# Mutations in a minibinder designed against toxin RelG

The target is the bacterial toxin RelG.

Target sequence: MSCYSVEIASEAAKKIKKFDRETQHLIFSYINRNLRNCPDPRASGKALTGPLRGLWRYRIGDYRLLAEIRDGEMLIIAVDVGHRSQVYSRRK

Starting binder sequence: DEAAELLELVRNAGDDEFVDALTNMALERGADFSDRTPEALEAYRLARRRLRRIRRRAKTGNRVLDLQIRYFDRQIAQ

Predicted structure:
């Protein structure tokens, strides 16, 4: 039975540690329920294009998880996580 | 125009703002930087240089920066 494991890259782990405990639990709960041991890591995600080509995006409430999928290793690597951007983020 | 916005960011944004804005353009707005005018290619070269400088300063590996740099490498080389 093919099951994907999940690793969290150091930069993503650093960002997660800066969130409050409730947010950390939300993110880890999502990973454990939807990505860890899943047969199809792409089913709940969206393939990104352009400069993020090669990554997949997952929606976790107001947060976005970016991951790389390595099929040869049956491995999902969470490489980034962050709050979705605000439409008005370019003000001075 | 994606290339014009990119050039403006390269010229005016700080390192953190630049990376965040570029990621947002790709993640939320679907920017693919496919234009190949001389102006666009110059913007890609400047963005790649900026991203390489940011990566050099990072103490740990950063997969997102690596992918962004490789993407602009491809856009420039075509």
């Amino acid at each position: 039975m093919s099951c994907y494991s999940v690793e969290i890259a150091s930069e993503a782990a650093k960002k997660i540690k800066k969130f409050d405990r409730e947010t950390q639990h939300l993110i880890f709960s999502y990973i454990n329920r939807n990505l860890r041991n899943c047969p199809d890591p792409r089913a709940s995600g969206k393939a990104l294009t352009g400069p993020l080509r090669g990554l997949w995006r997952y929606r976790i409430g107001d947060y976005r998880l970016l991951a790389e999928i390595r099929d040869g290793e049956m491995l999902i690597i969470a490489v980034d996580v962050g709050h979705r951007s605000q439409v008005y983020s370019r003000r001075k | 125009d994606e290339a014009a916005e990119l050039l403006e960011l390269v010229r005016n944004a700080g390192d953190d703002e630049f990376v965040d804005a570029l990621t947002n353009m790709a993640l939320e707005r679907g920017a693919d930087f496919s234009d190949r005018t001389p102006e666009a290619l110059e913007a890609y070269r400047l963005a790649r240089r900026r991203l390489r400088r940011i990566r050099r300063r990072a103490k740990t590996g950063n997969r997102v920066l690596d992918l962004q740099i490789r993407y602009f490498d491809r856009q420039i080389a075509q």

All structures and binding outcomes described here are computational predictions, and none has been measured in an experiment.

1. The first candidate makes the binder mutation Glu28→Ile and scores far below the starting design, which remains the template for further mutations. Glu28, on the binder's second helix, forms a salt bridge with target Arg64. With isoleucine there, no reliable binding mode emerges. A hydrocarbon side chain cannot pair with arginine's charge, so the lost bridge is a likely cause.

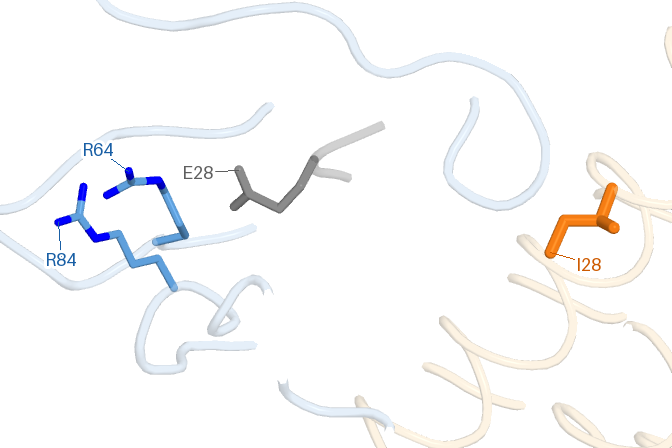
Glu28→Ile is overlaid on the template's pose near target Arg64 and Arg84, with the old side chain in gray, the new one in orange and target residues in blue. Each close-up shows one of several predicted models, with close polar atoms joined by dashes; the description keeps to bonds found in a majority of the models.

2. Asp20→Glu, Ala26→Phe and Tyr71→Phe together rank better, and the candidate becomes the template. Asp20 had no stable contact, whereas the longer glutamate hydrogen-bonds to the backbone of target His83. Phe26 lies against target Pro51 and Leu52, as alanine did, and Phe71 keeps Pro51 but leaves Gly50. The binder also shifts: its Thr23 and Asn24 engage target Arg64 as Glu28 lets go, and its Asp16 pairs with target Lys18. The gain cannot be assigned to any one mutation.

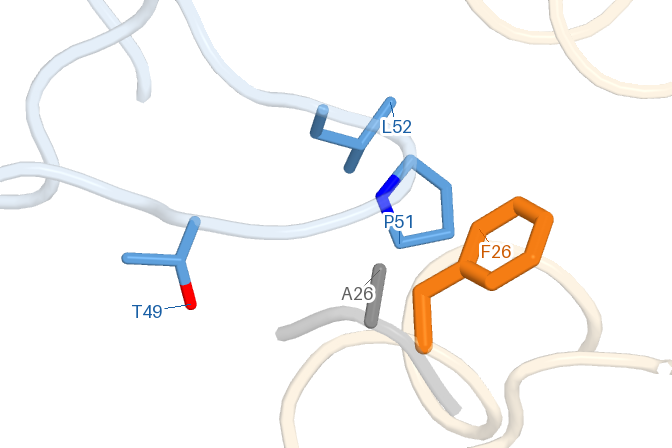
Ala26→Phe is shown with target Thr49, Pro51 and Leu52.

3. Val64→Tyr is predicted to weaken binding greatly and is discarded. The binder's Val64, on its fourth helix, rests against Asp80 in a target strand. The tyrosine candidate has no dependable pose, which suggests that a large ring does not fit where the compact valine sits.

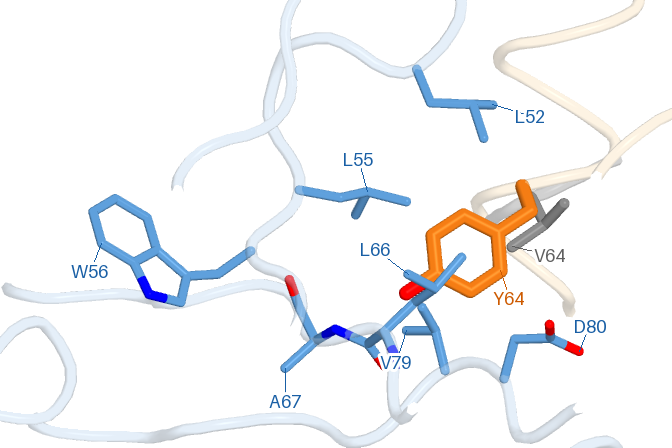
Val64→Tyr is overlaid on the template's pose among target Leu52, Leu55, Leu66, Val79 and Asp80.

4. With Ala13→Leu, the candidate ranks about level with the template, which is retained. Both side chains at this binder loop position touch target Tyr88. The larger one finds no new partner, so its extra nonpolar surface apparently adds little.

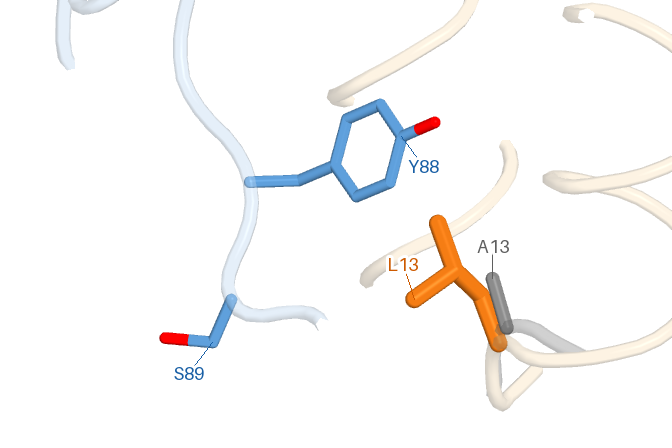
Ala13→Leu is shown beside target Tyr88 and Ser89.

5. The combination of Asp16→Glu, Arg63→Glu and Phe71→Met scores far below the template and is dropped. In the template, Asp16 pairs with target Lys18, Phe71 covers target Pro51, and Arg63 bridges to target Glu68 while lying against Val79. The candidate cannot be placed with confidence. Putting an acid opposite Glu68 is a plausible cause, although the other mutations may contribute.

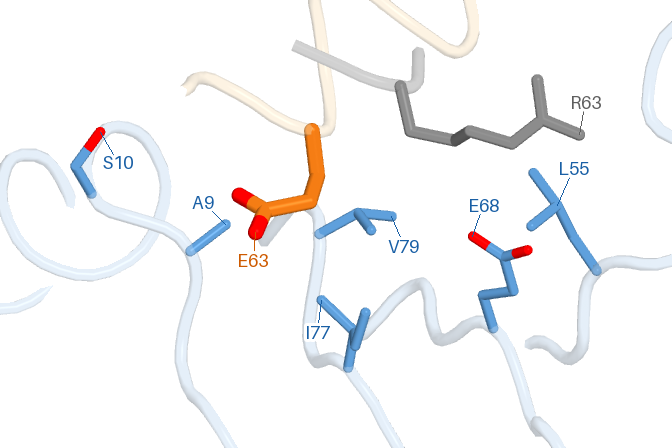
Arg63→Glu is shown with target Leu55, Glu68, Ile77 and Val79.

6. Asn12→Gln, Asn62→Gln and Arg63→His rank far worse as a set, leaving the template unchanged. Asn12 only grazes target Tyr88 and Arg90, while Asn62 contacts target Glu11. No convincing complex is predicted after the mutations. Histidine is shorter than arginine and mostly neutral, so it would poorly replace the bridge to target Glu68, but its effect is not isolated.

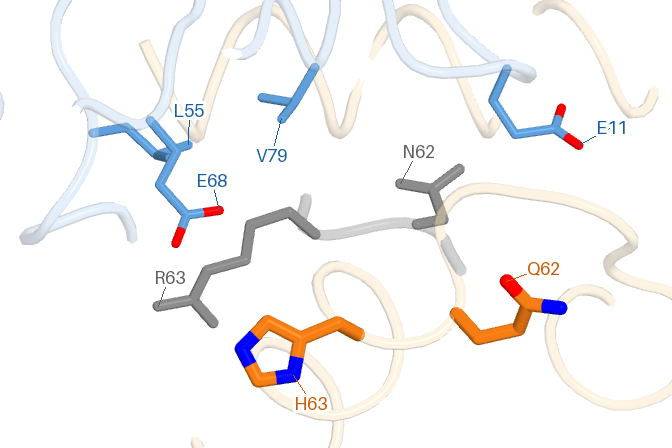
Arg63→His and Asn62→Gln are overlaid on the template's pose near target Glu11, Leu55, Glu68 and Val79.

7. For Phe26→Asp, predicted binding is much weaker, and phenylalanine stays. Aspartate keeps the contacts with target Pro51 and Leu52 and adds hydrogen bonds to the backbone of Gly50 and Leu52. Elsewhere, binder Glu28 regains target Arg64, but Asp16, Glu20 and Thr23 lose their holds on target Lys18, His83 and Arg64, respectively. The new bonds probably do not repay the cost of stripping water from a charge beside this largely nonpolar loop.

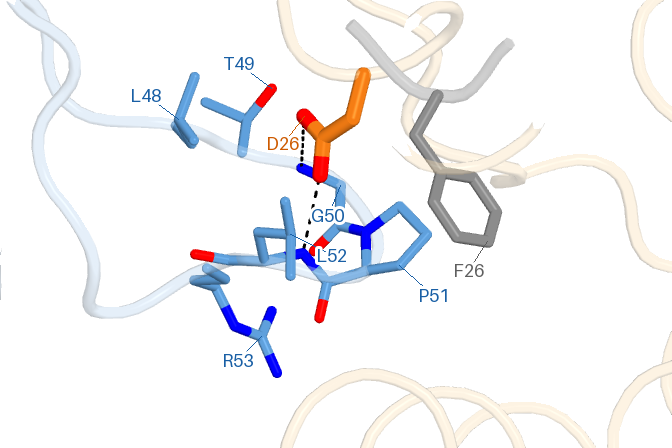
Phe26→Asp is shown against the target segment from Leu48 to Arg53.

8. A candidate bearing Asp1→Ser, Glu2→Leu and Leu27→Ala scores above the template and replaces it. The first two positions have no lasting target contact before or after. Leu27 had nestled against target Leu48, Leu52 and Leu66, whereas Ala27 makes a backbone hydrogen bond with target Arg57. Binder Thr60 gains a hydrogen bond to target Glu11, and Asp16 loses its bridge to target Lys18. The smaller side chain may let the helix settle differently, though the terminal mutations could also matter.

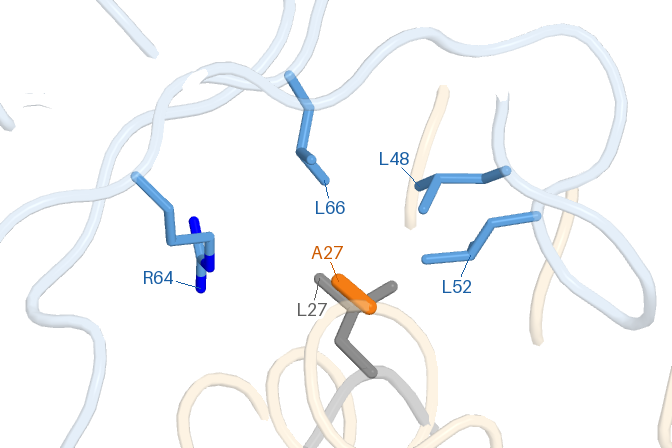
Leu27→Ala is shown with target Leu48, Leu52, Arg64 and Leu66.

9. Leu9→Val, Asn24→His and Leu67→Gln are jointly predicted to weaken binding sharply, and none is kept. The shorter Val9 no longer reaches target Tyr88, and polar Gln67 gives up leucine's contacts with target Leu52 and Leu55. Asn24 had hydrogen-bonded to target Arg64 and the backbone of His83 and Arg84, but histidine merely leans on Gln86. The pose moves, and binder Glu28 loses its bridge to target Arg84. Any of these losses could contribute.

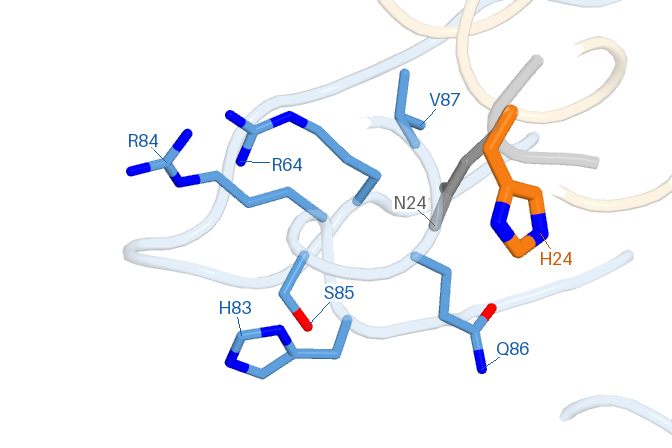
Asn24→His is shown near target Arg64, His83, Arg84 and Gln86.

10. With Asn12→Thr, Glu28→Arg and Ala31→Lys, the candidate ranks far worse, so the template stands. Thr12 gains a hydrogen bond to target Tyr88, while Lys31 loses alanine's faint contact with target Pro51. Glu28 had formed salt bridges with target Arg57, Arg59 and Arg84, and Arg28 finds no stable partner. Charge reversal beside this arginine cluster is the likeliest explanation.

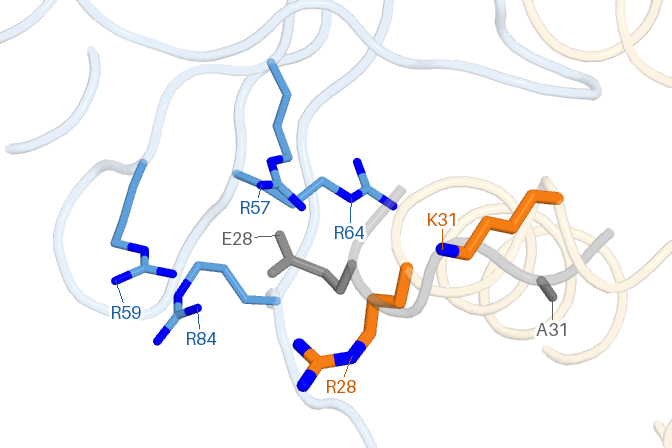
Glu28→Arg and Ala31→Lys are shown with target Arg57, Arg59, Arg64 and Arg84.

11. Arg29→Asn scores far below the template and is set aside. Arg29, on the binder's second helix, has no persistent target contact, yet the candidate yields no reliable pose. The contacts do not explain this result, though asparagine's low preference for helices may play a part.

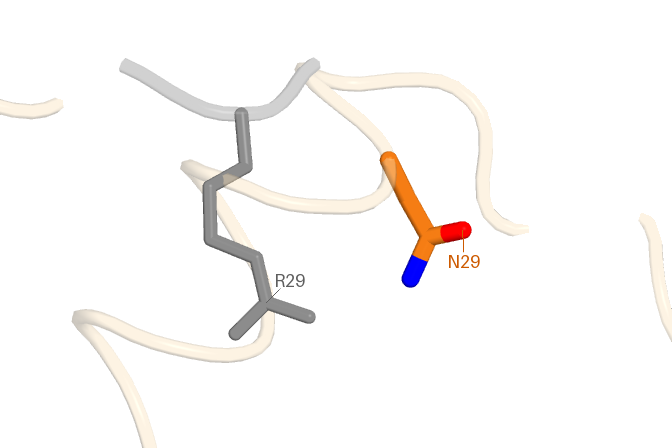
Arg29→Asn is overlaid on the template's pose, with no target residue near enough to draw.

12. Combining Glu28→Leu, Arg63→Val and Gln68→Asn greatly weakens predicted binding, and the template is kept. Binder Gln68 only brushes target Leu52, but Glu28 pairs with the target's arginine cluster and Arg63 with target Glu68. The candidate's placement is uncertain. Nonpolar residues can sustain neither charge pairing, which fits the earlier results at these positions without separating their effects.

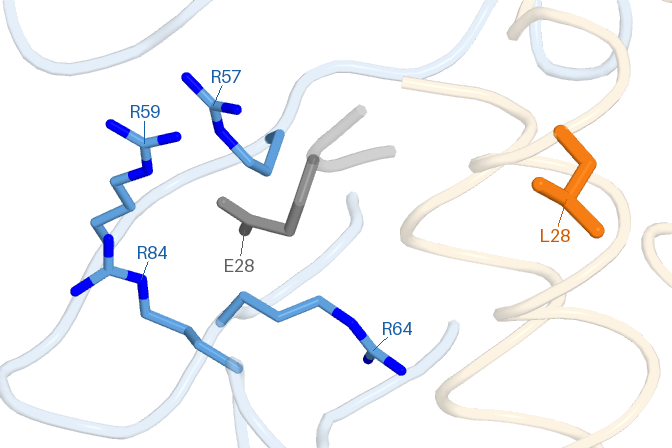
Glu28→Leu is overlaid on the template's pose near target Arg57, Arg59, Arg64 and Arg84.

13. Ala58→Glu leaves the ranking essentially unchanged and is not adopted. Alanine in this binder loop has no regular contact, whereas glutamate touches target Glu11 and brings like charges together. The added contact may offset the repulsion, or both may be minor.

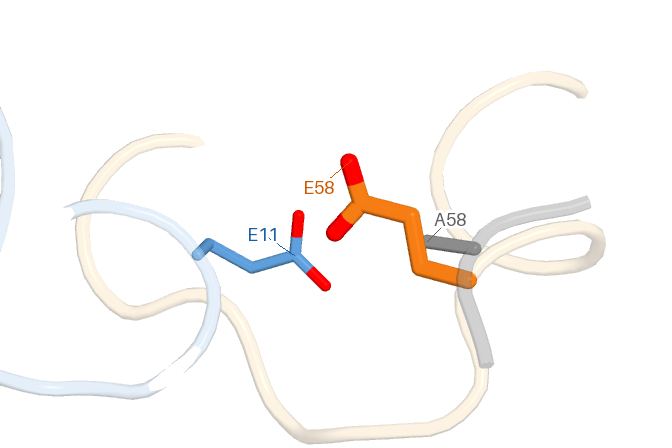
Ala58→Glu is shown beside target Glu11.

14. Phe26→Ser is predicted to strengthen binding, and this candidate becomes the template. Serine keeps the contact with target Leu52 but releases Pro51. Binder Phe33 now meets Pro51, Gln68 rests on Leu52 and Phe71 reaches Gly50, while Leu67 leaves Leu52 and Thr60 leaves target Ser10. Removing the ring seems to let other binder residues close around the target loop. Unlike aspartate, serine makes this room without introducing a charge.

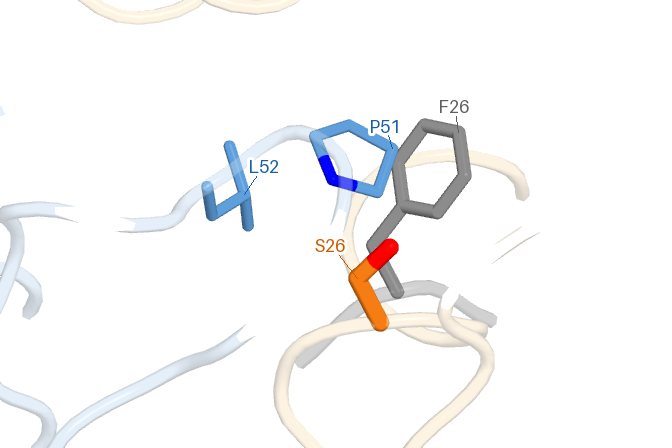
Phe26→Ser is shown with target Pro51 and Leu52.

15. The Thr23→Met candidate ranks far worse and goes no further. Threonine lightly touches target Leu52, Arg64, Leu66 and Asp80, while methionine settles against Leu66. Target Arg64 trades its salt bridge with binder Glu20 for one with Glu28, and binder Glu8 loses its hydrogen bond to target Tyr88. The longer side chain appears to disturb the surrounding polar contacts by more than its own packing is worth.

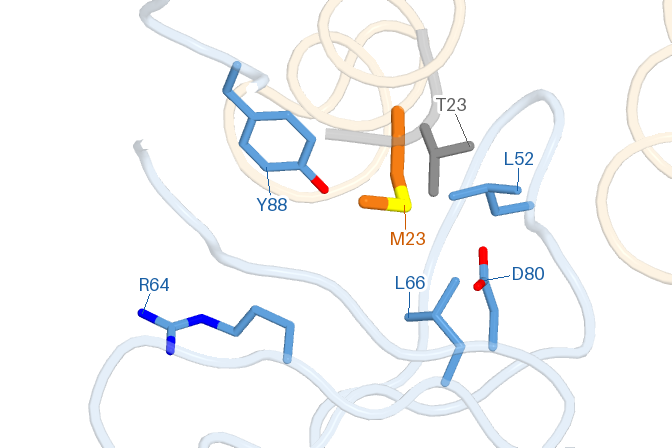
Thr23→Met is shown among target Leu52, Arg64, Leu66, Asp80 and Tyr88.

16. Phe33→Val scores far below the template, which is again retained. Phe33 extends from a binder loop onto target Pro51, and with valine no trustworthy pose is found. Aromatic rings stack well on proline, and valine probably lacks the reach to substitute. The ring may also support the binder's own fold.

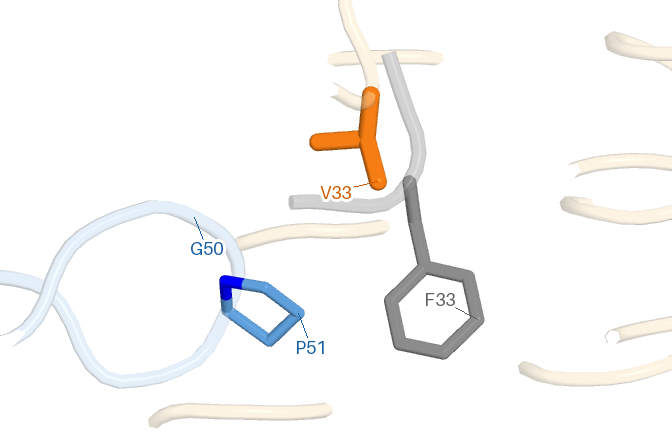
Phe33→Val is overlaid on the template's pose near target Gly50 and Pro51.

17. Phe71→Tyr ranks about the same as the template, so phenylalanine remains. Either ring, projecting from the binder's fourth helix, lies over target Gly50 and Pro51. The hydroxyl adds no contact and appears to matter little in this setting.

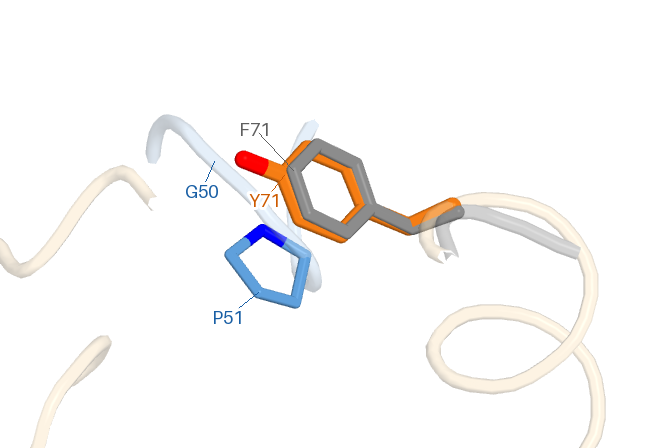
Phe71→Tyr is shown with target Gly50 and Pro51.

The best design overall is candidate 14, which ranks far better than the starting design and has a confidently predicted interface. It differs from the start by Asp1→Ser, Glu2→Leu, Asp20→Glu, Ala26→Ser, Leu27→Ala and Tyr71→Phe.

Final binder sequence: SLAAELLELVRNAGDDEFVEALTNMSAERGADFSDRTPEALEAYRLARRRLRRIRRRAKTGNRVLDLQIRFFDRQIAQ

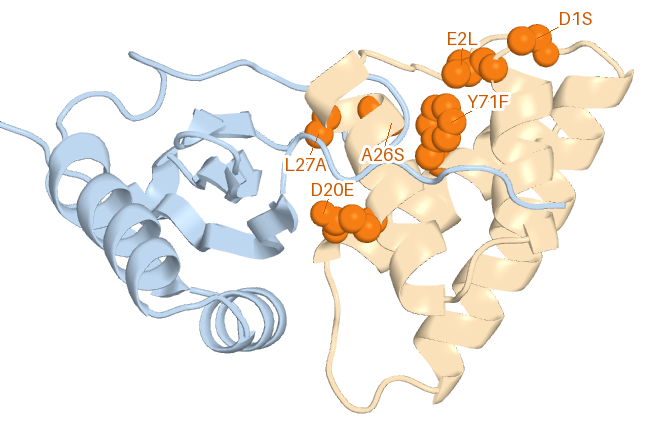
The whole final complex is shown with the target in pale blue, the binder in pale orange and the side chains that differ from the start as orange spheres.

Against RelG, the predictions favor a binder whose second helix presents acidic and polar groups to the target's basic residues. Binder Glu28 pairs with target Arg59 and Arg84, and Glu20 with Lys15 and Arg64, while Glu20 and Asn24 both hydrogen-bond to the target's His83 backbone. On the fourth helix, the preference appears to be for a long positive side chain, Arg63, facing target Glu68, although it was only mutated in combination.

Around the target's Gly50–Leu52 loop, the predictions favor binder Phe33, either phenylalanine or tyrosine at 71, and a small, uncharged residue at 26. Alanine at 27 is compatible with this arrangement. Binder Leu9 and Leu67 supply nonpolar contacts to target Tyr88 and Leu55, respectively, and Thr23 and Val64 are best left compact.

The predictions argue against removing or reversing the charges at binder positions 28 and 63, placing an acid at 26, adding bulk at 23 or 64, or shrinking Phe33 to valine. They also disfavor asparagine in place of Arg29, even though that position makes no stable contact with the target.